Client: The target is a RelE/ParE family toxin from a type II toxin-antitoxin system in Verrucomicrobiaceae, and the binder is a minibinder of 72 residues.
Target sequence: MLPSASLGKPPRPAWRRSLEDETGPPLPRALCDADDAKRWYDHCDEGLGSEFLRSVDECLGRIRRDPGRYRLFKPPYRKTLLRRFPYQVVYEERGESIWVLAVFHSSRDPKQLANRMR
Starting binder sequence: QSNPKLNLPMRIYDEEDLERAFNVAKDLIESSKDKKAFKVSIYVNAPKGSKKRKRLLKKAKKKKKYLEKLAQ

Structure prediction before any mutation:
Amino acid sequence: MLPSASLGKPPRPAWRRSLEDETGPPLPRALCDADDAKRWYDHCDEGLGSEFLRSVDECLGRIRRDPGRYRLFKPPYRKTLLRRFPYQVVYEERGESIWVLAVFHSSRDPKQLANRMR
Amino acid sequence: QSNPKLNLPMRIYDEEDLERAFNVAKDLIESSKDKKAFKVSIYVNAPKGSKKRKRLLKKAKKKKKYLEKLAQ
């Protein structure tokens, strides 16, 4: 059974700012986001973290097939939901590539993404 | 645009970050129905010219090669 949005909400990940962050380009952490969520779901039930990653892959496939289909989050960034988990994927098109900015819980304050955005 | 690459860049601060990002990227690519869609990019967040940066870049290069083979 998948956790509900309120019952399945993982703890907020601890982010640390380093001196290198103050002058560099946006620092995408989508893989760290996914690892934090996977670890949290594995703690809930054995194998649930793997199901979470499969849902992320499915969502990335949908984005890849039609990158312009999903609503703008904050231009040029767009977002869409995972189907089975209360998480969103935030991304942008950069030329011929799709850059994934974040994988974050739907209840989190989007201001927490500011240091990842251009 | 048909067949754009999916860029899931790895931002790492230390060996723990590298190991965690590598393991989840490996799991995603291994389970994916479209392994060739993934592009591997690693960004080492350490002071330019430092021993820490040189050490992390060396380790990251090995892991990048592995992920690129996996994504073929």
Which part of the toxin does the binder use?

Consultant: Toxins of this class are normally held in check by a partner antitoxin. The modelled site has a greasy helical patch with Leu31, Leu53, Val56 and Leu60, bordered by Asp35, Asp36, Asp57 and Arg64. Beside it run a strand, Ile98 to Val100, and a loop, Leu27 to Arg29. The binder lays its first strand (Lys5 to Arg11) along the target strand and its first helix on the greasy patch. All of this, structures and outcomes alike, is computed; no assay stands behind it.

Client: The first step is N3F + R11K + L28V. Asn3 is in a loop, Arg11 ends the first strand, and Leu28 is on the first helix. What happens?

Consultant: The trio is expected to reduce affinity sharply, so the starting design remains the current lead. Binder Leu28 packs on target Leu53 and Val56, while Val28 only grazes Leu53 and Asp57. Phe3 gains packing on target Arg64 and Arg65, and Lys11 swaps contact with Arg29 for a hydrogen bond to the backbone of Pro25. Valine's smaller side chain may fill the greasy patch less well, but the three mutations aren't separated.

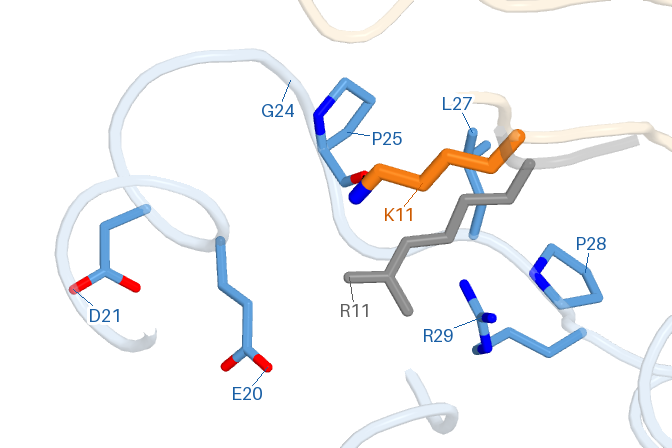
R11K in close-up, with the old side chain gray, the new one orange, and target residues including Pro25, Leu27 and Arg29 blue. Here and below, any dashes link polar atoms that lie close in one sampled model; a bond that most other predictions lack is treated as absent in the text.

Client: Next is R11L + V24L + S32Y: the same strand position, a helix residue facing the greasy patch, and a loop residue. Does it help?

Consultant: It is predicted to be strongly deleterious, and the current lead stays. Before the change, binder Arg11 packs on target Leu27 and Arg29, Val24 sits among Leu31, Ala34, Asp35 and Leu53, and Ser32 hydrogen-bonds to Asp57. Afterwards the model finds no placement it can trust, so there are no new contacts to explain the loss. Bulky Tyr32 may crowd a spot that suits a small polar side chain.

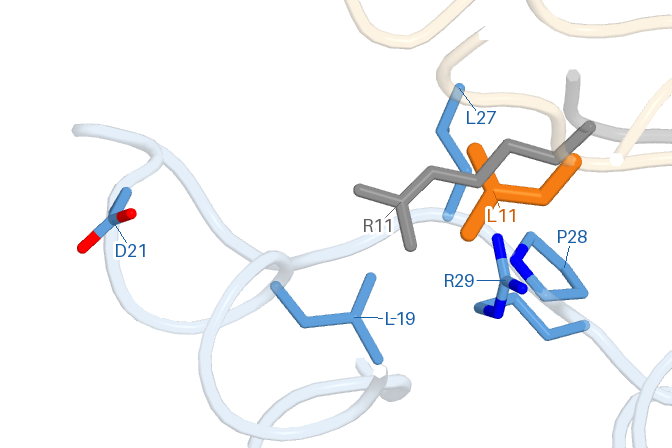
R11L in close-up, beside target residues Leu27, Pro28 and Arg29.

Client: Then Y13I + R20W. Tyr13 is in the loop before the first helix, and Arg20 is on that helix. How does it fare?

Consultant: This pair is strongly disfavored by the calculation, leaving the current lead in place. Binder Arg20 forms salt bridges with target Asp35 and Asp36, while Tyr13 makes only light contact with Arg16 and Arg29. Again the changed binder has no dependable placement. Tryptophan has no charge to offer the two aspartates, which is a likely part of the problem.

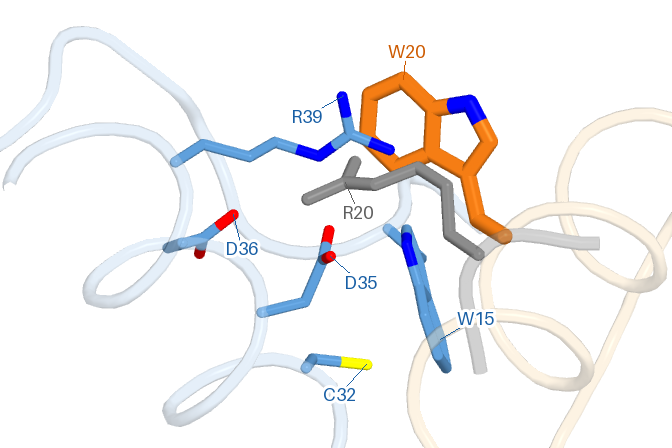
R20W in close-up, with target residues Asp35, Asp36 and Arg39.

Client: The following step is P9V + R20K, one mutation on the first strand and one on the first helix. What is the outcome?

Consultant: The modelled interaction gets stronger, and this pair becomes the current lead. Binder Val9 keeps its packing on target Trp99 but gives up Pro28. Lys20 keeps a salt bridge with Asp36, loses the one with Asp35, and packs on Cys32 and Asp35. Lysine still supplies the positive charge this acidic corner seems to suit. The pose shifts too, so credit can't be divided between the two.

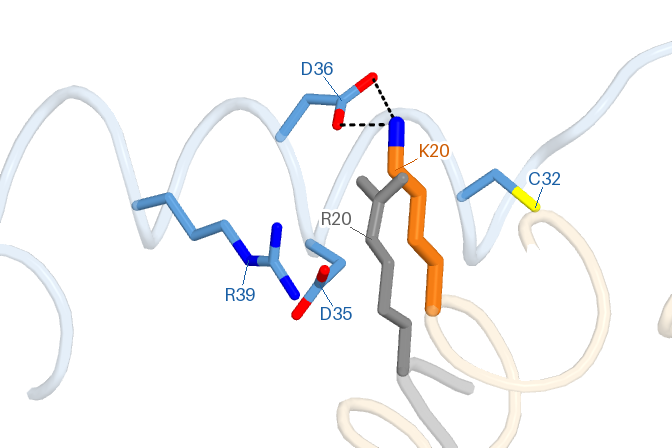
R20K in close-up, with target residues Cys32, Asp35 and Asp36.

Client: Now three neighbors on the first strand: K5N + L6E + N7W. What does the model say?

Consultant: Affinity is expected to fall steeply, so the current lead is kept. In that lead, the backbones of binder Lys5 and Asn7 pair with the target strand, Asn7 packs on Trp99, and Leu6 packs on Leu60, Arg64 and Ile98. The triple mutant has no reliable pose. A charged Glu6 is probably a poor match for greasy Leu60 and Ile98, though its neighbors changed as well.

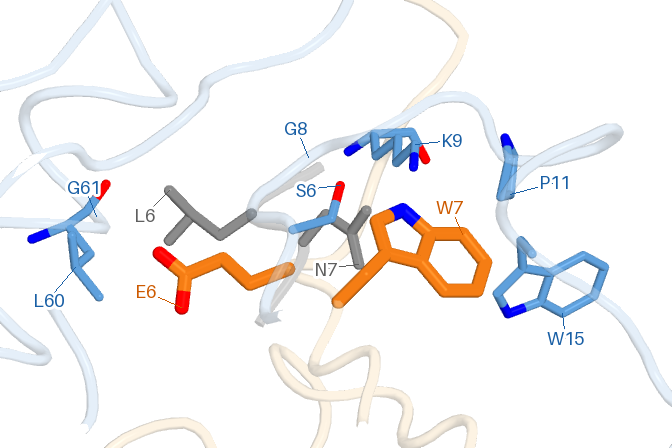
N7W and L6E in close-up, with target residues including Trp15 and Leu60.

Client: A46V + L57F comes next, in a loop and on the second helix. Does either position matter?

Consultant: Together they are predicted to be neutral, and the current lead does not change. Binder residue 46 only brushes target Glu22, as alanine or as valine. Leu57 packs on Leu19, and Phe57 loses that contact; Ala21 also loses its packing on Leu31. Both positions look peripheral, which would fit the flat result.

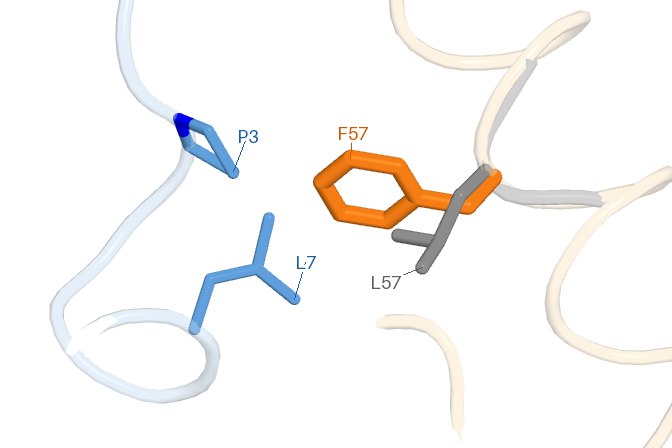
L57F in close-up, with the old binder laid onto the new pose and target residues Pro3 and Leu7 shown.

Client: What about P4D + R11N + L57N, spread over a loop, the first strand and the second helix?

Consultant: The calculation sees essentially no difference, so the current lead stands. Binder Asp4 keeps the backbone hydrogen bond to target Arg64 and packs on Glu96, Ser97 and Ile98, but its negative charge lies close to Glu93. Asn11 trades packing on Leu27 for a light touch on Arg29, and Asn57 has no lasting contact. The pose moves as well. The kept backbone bond may help position 4 tolerate the swap.

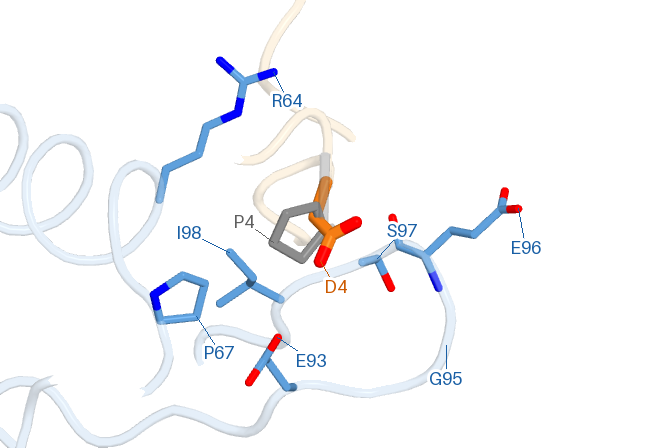
P4D in close-up, with target residues Arg64, Glu93 and Glu96.

Client: K5A + Y13F trims one strand side chain and removes a hydroxyl in the loop. Is there an effect?

Consultant: No real change is predicted, and the current lead is retained. Residue 5 pairs backbone to backbone with target Glu96 and Ile98 whether it is lysine or alanine. Phe13 still grazes Arg29 but leaves Pro26. The backbone, more than the lysine side chain, seems to do the work at position 5.

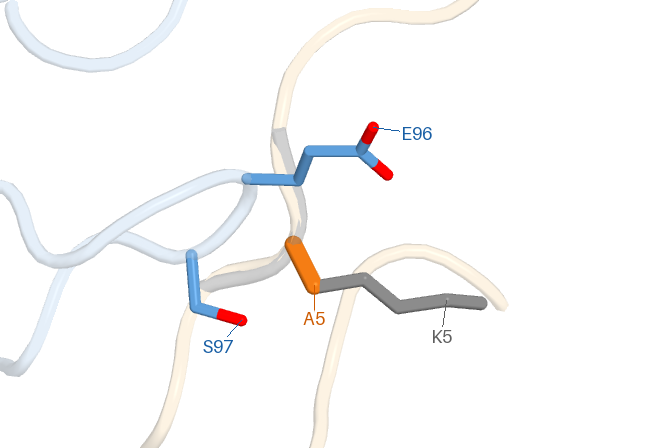
K5A in close-up, with target residues Glu96 and Ser97.

Client: Next is N23E + R53L, one mutation on each helix. Which way does it go?

Consultant: It is expected to hurt, so the current lead carries on. Binder residue 23 lightly touches target Asp35 and Arg39 both before and after. Arg53 grazes Glu20 and Glu22, and Leu53 has no steady contact. Losing a positive charge near two glutamates is a plausible cause, but the contacts are faint and the mutations came together.

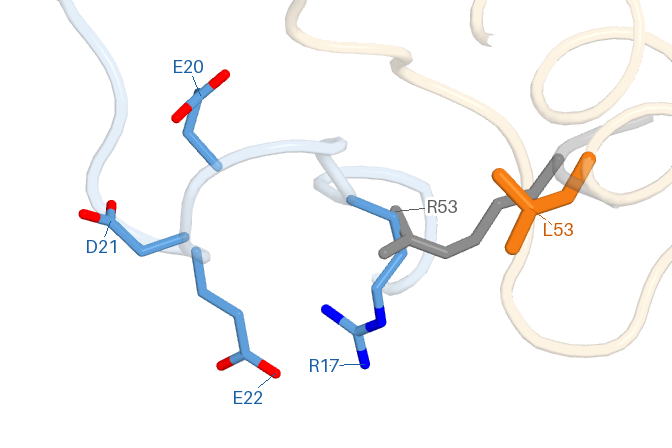
R53L in close-up, with target residues Glu20 and Glu22.

Client: F38Y + Y43F moves a hydroxyl from one position on the second strand to another. Does that matter?

Consultant: It is favored by the calculation, and the pair joins the current lead. Phe38 only skims target Asp57 and Leu60, whereas Tyr38 hydrogen-bonds to Asp57 and packs on Leu60. Phe43 keeps Trp99 and drops Ser18. The pose also shifts, with binder Ser32 bonding to Asp57 and Asp27 forming a salt bridge with Lys38. Tyrosine's polar group beside Asp57 is a reasonable explanation, though not an isolated one.

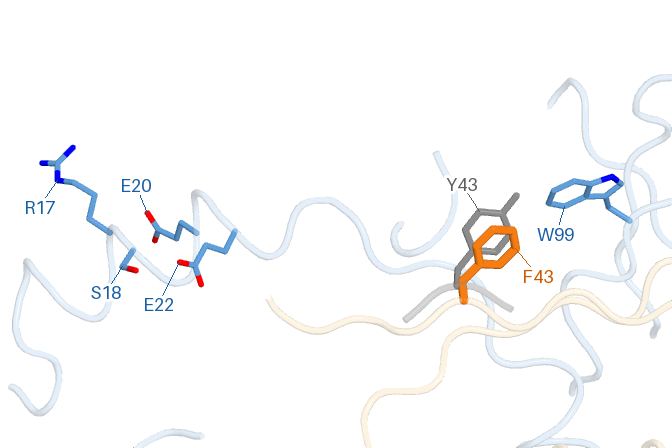
Y43F in close-up, with target residues Ser18 and Trp99.

Client: Now N3L + L28I + A46V. Is it better or worse than the current lead?

Consultant: Neither: it is predicted to be neutral, and the lead is unchanged. Leu3 gains packing on target Arg64 and Arg65. Ile28 packs on Leu53 in place of Val56 and Asp57, and residue 46 has no steady contact either way. Elsewhere, Leu8 leaves Leu31 and Asp27 loses its salt bridge with Lys38. Isoleucine is about as large and greasy as leucine, which may be why position 28 accepts it.

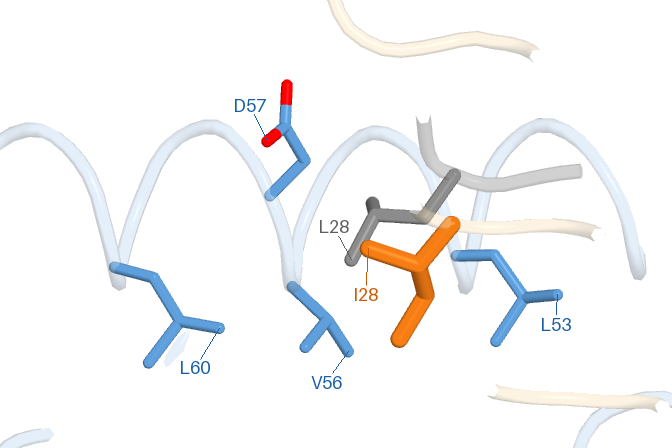
L28I in close-up, with target residues Leu53, Val56 and Asp57.

Client: D17E + A37L lengthens an acid on the first helix and enlarges a loop residue. What follows?

Consultant: The modelled interaction gets weaker, so the current lead holds. Glu17 preserves the salt bridge with target Arg29 and the packing on Cys32, and Leu37 still packs on Arg64. But the pose shifts, and binder Asp34 loses its salt bridge with Arg64. That lost charge pairing may account for the drop; which mutation causes it is unclear.

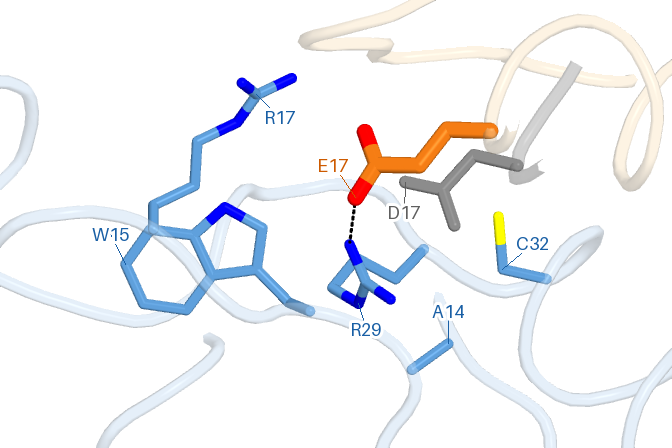
D17E in close-up, with target residues Arg29 and Cys32.

Client: Then K5Y + N7Y + A37E, which puts two aromatics on the first strand and an acid in the loop. Does it pay off?

Consultant: No, it is expected to reduce affinity, and the current lead remains. Tyr7 keeps the backbone pairing and adds packing on target Ser97, and Glu37 forms a salt bridge with Arg64. Against that, Tyr5 no longer pairs with Glu96, Asp34 loses its salt bridge with Arg64, Val24 leaves Leu53, and Lys39 loses a hydrogen bond to Ser97. The new acid may simply replace Asp34 as Arg64's partner, for little net gain.

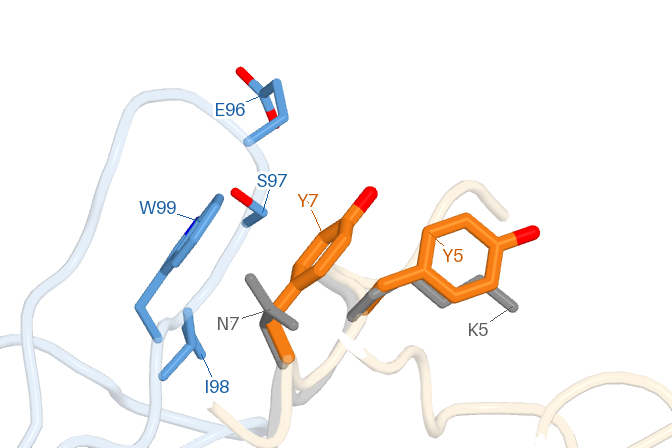
N7Y and K5Y in close-up, with target residues Glu96, Ser97 and Trp99.

Client: S2P + R11N + A21S touches the N-terminal loop, the end of the first strand and the first helix. What is the prediction?

Consultant: It is predicted to be beneficial, and all three mutations enter the current lead. Asn11 now hydrogen-bonds through its side chain to the backbone of target Leu27 and Pro28 and still packs on Leu27. Ser21 keeps Leu31, and Val9 gains Pro28. The costs are residue 2's backbone bond to Arg64 and Lys39's bond to Ser97. Asn11's polar side chain may help here, yet R11N made no such bonds in its earlier, neutral combination.

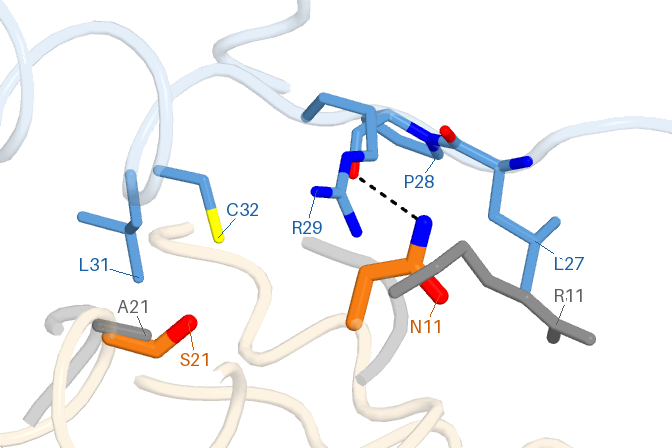
R11N and A21S in close-up, with target residues Leu27, Pro28 and Leu31.

Client: K5I + S32N + D34E keeps the character of two loop residues and makes a strand residue greasy. How does it do?

Consultant: It is expected to hurt, so the current lead is kept. Curiously, the changed positions hold their contacts: Ile5 pairs with target Glu96 and Ile98, Asn32 bonds to Asp57, and Glu34 keeps its salt bridge with Arg64. The losses lie elsewhere as the pose shifts: Asn3's backbone bond to Arg64, Pro4's packing on Ser97 and Leu8's on Leu31. The contacts don't show which mutation is responsible.

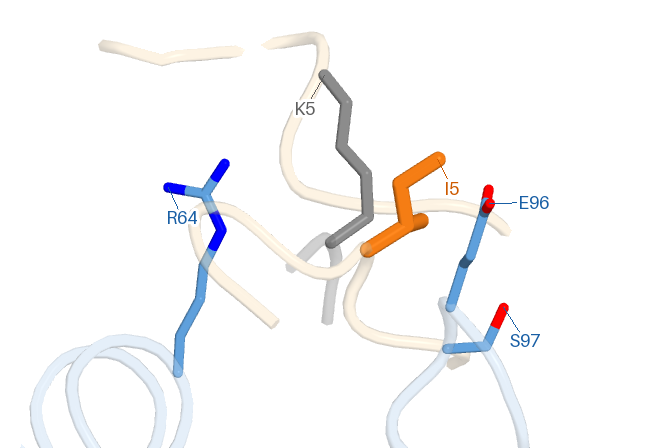
K5I in close-up, with target residues Arg64, Glu96 and Ser97.

Client: L6A + N7T makes two strand side chains smaller. What does that do?

Consultant: The pair is disfavored by the calculation, and the current lead survives. Ala6 barely reaches target Leu60, Arg64 and Ile98, where Leu6 packs firmly. Thr7 keeps the backbone pairing and Trp99 and gains a hydrogen bond to Ser97. Val9 and Ala25 lose packing on Pro28 and Leu31. The lost greasy bulk at position 6 is the likelier cause, though not a proven one.

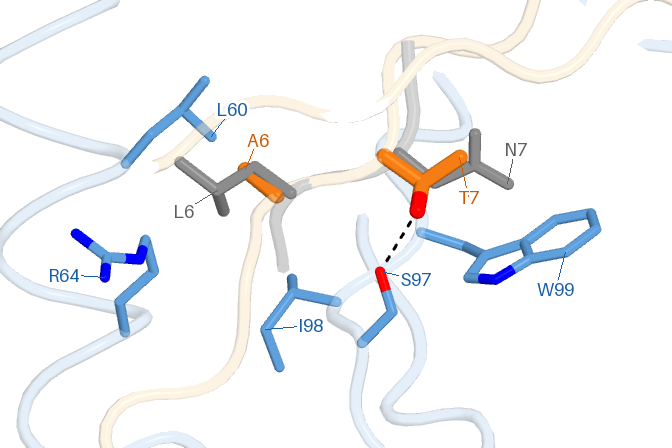
N7T and L6A in close-up, with target residues Leu60, Arg64 and Trp99.

Client: And N11Y + D14Q, at the strand end and in the loop after it?

Consultant: Overall it is predicted to be neutral, so the current lead stays. Tyr11 gives up the hydrogen bonds to the loop backbone but packs on target Leu27, Pro28 and Arg29. Gln14 loses the salt bridge with Arg16, and Phe43 loses Trp99. Tyr11's broad packing may offset the lost polar contacts.

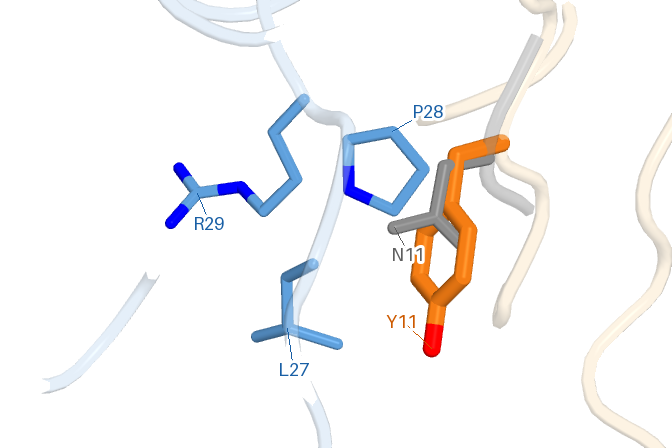
N11Y in close-up, with target residues Leu27, Pro28 and Arg29.

Client: So which design comes out best overall?

Consultant: It is the current lead, carrying S2P, P9V, R11N, R20K, A21S, F38Y and Y43F. Its affinity is predicted to be far better than the starting design's, with a confidently modelled interface.
Best binder sequence: QPNPKLNLVMNIYDEEDLEKSFNVAKDLIESSKDKKAYKVSIFVNAPKGSKKRKRLLKKAKKKKKYLEKLAQ

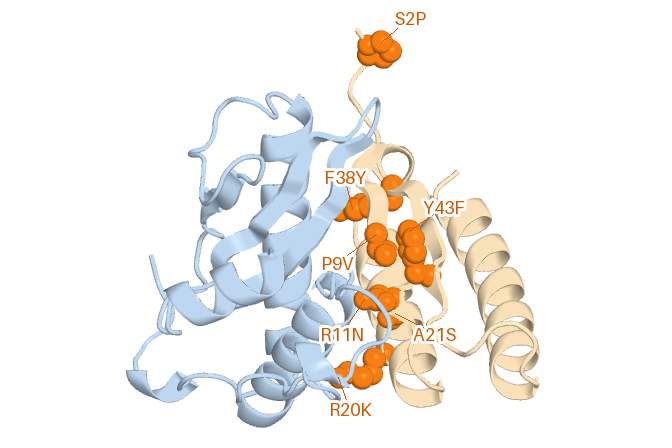
The whole complex, with the target pale blue, the binder pale orange, and the side chains that differ from the start as orange spheres.

Client: What, then, does this target want from a binder?

Consultant: The predictions favor a first strand whose backbone pairs with target Ile98 and Val100. Position 5 tolerates alanine, so its side chain seems secondary, although asparagine, tyrosine and isoleucine all appear in losing combinations. Position 6 wants greasy bulk for Leu60 and Ile98: leucine fits, while glutamate and alanine came with losses. Asparagine is the safest choice at 7, since tryptophan, tyrosine and threonine all sat in weaker designs, never alone.

On the first helix, position 20 suits a positive charge facing Asp35 and Asp36, and tryptophan is best avoided. Positions 24 and 28 need greasy side chains of the right size: valine at 24, and leucine or isoleucine at 28.

Around Asp57, a small serine at 32 and a tyrosine at 38 look favorable, and phenylalanine at 43 suits Trp99. For Arg64, keep Asp34 and leave 37 as alanine, since both larger replacements there accompanied weaker predictions. Position 11 is more forgiving: asparagine can bond to the Leu27 and Pro28 backbone, and tyrosine can pack there instead. Positions 46 and 57 appear to matter little. Because the mutations were always tried in groups, each of these preferences is a lead to test singly, not a settled rule.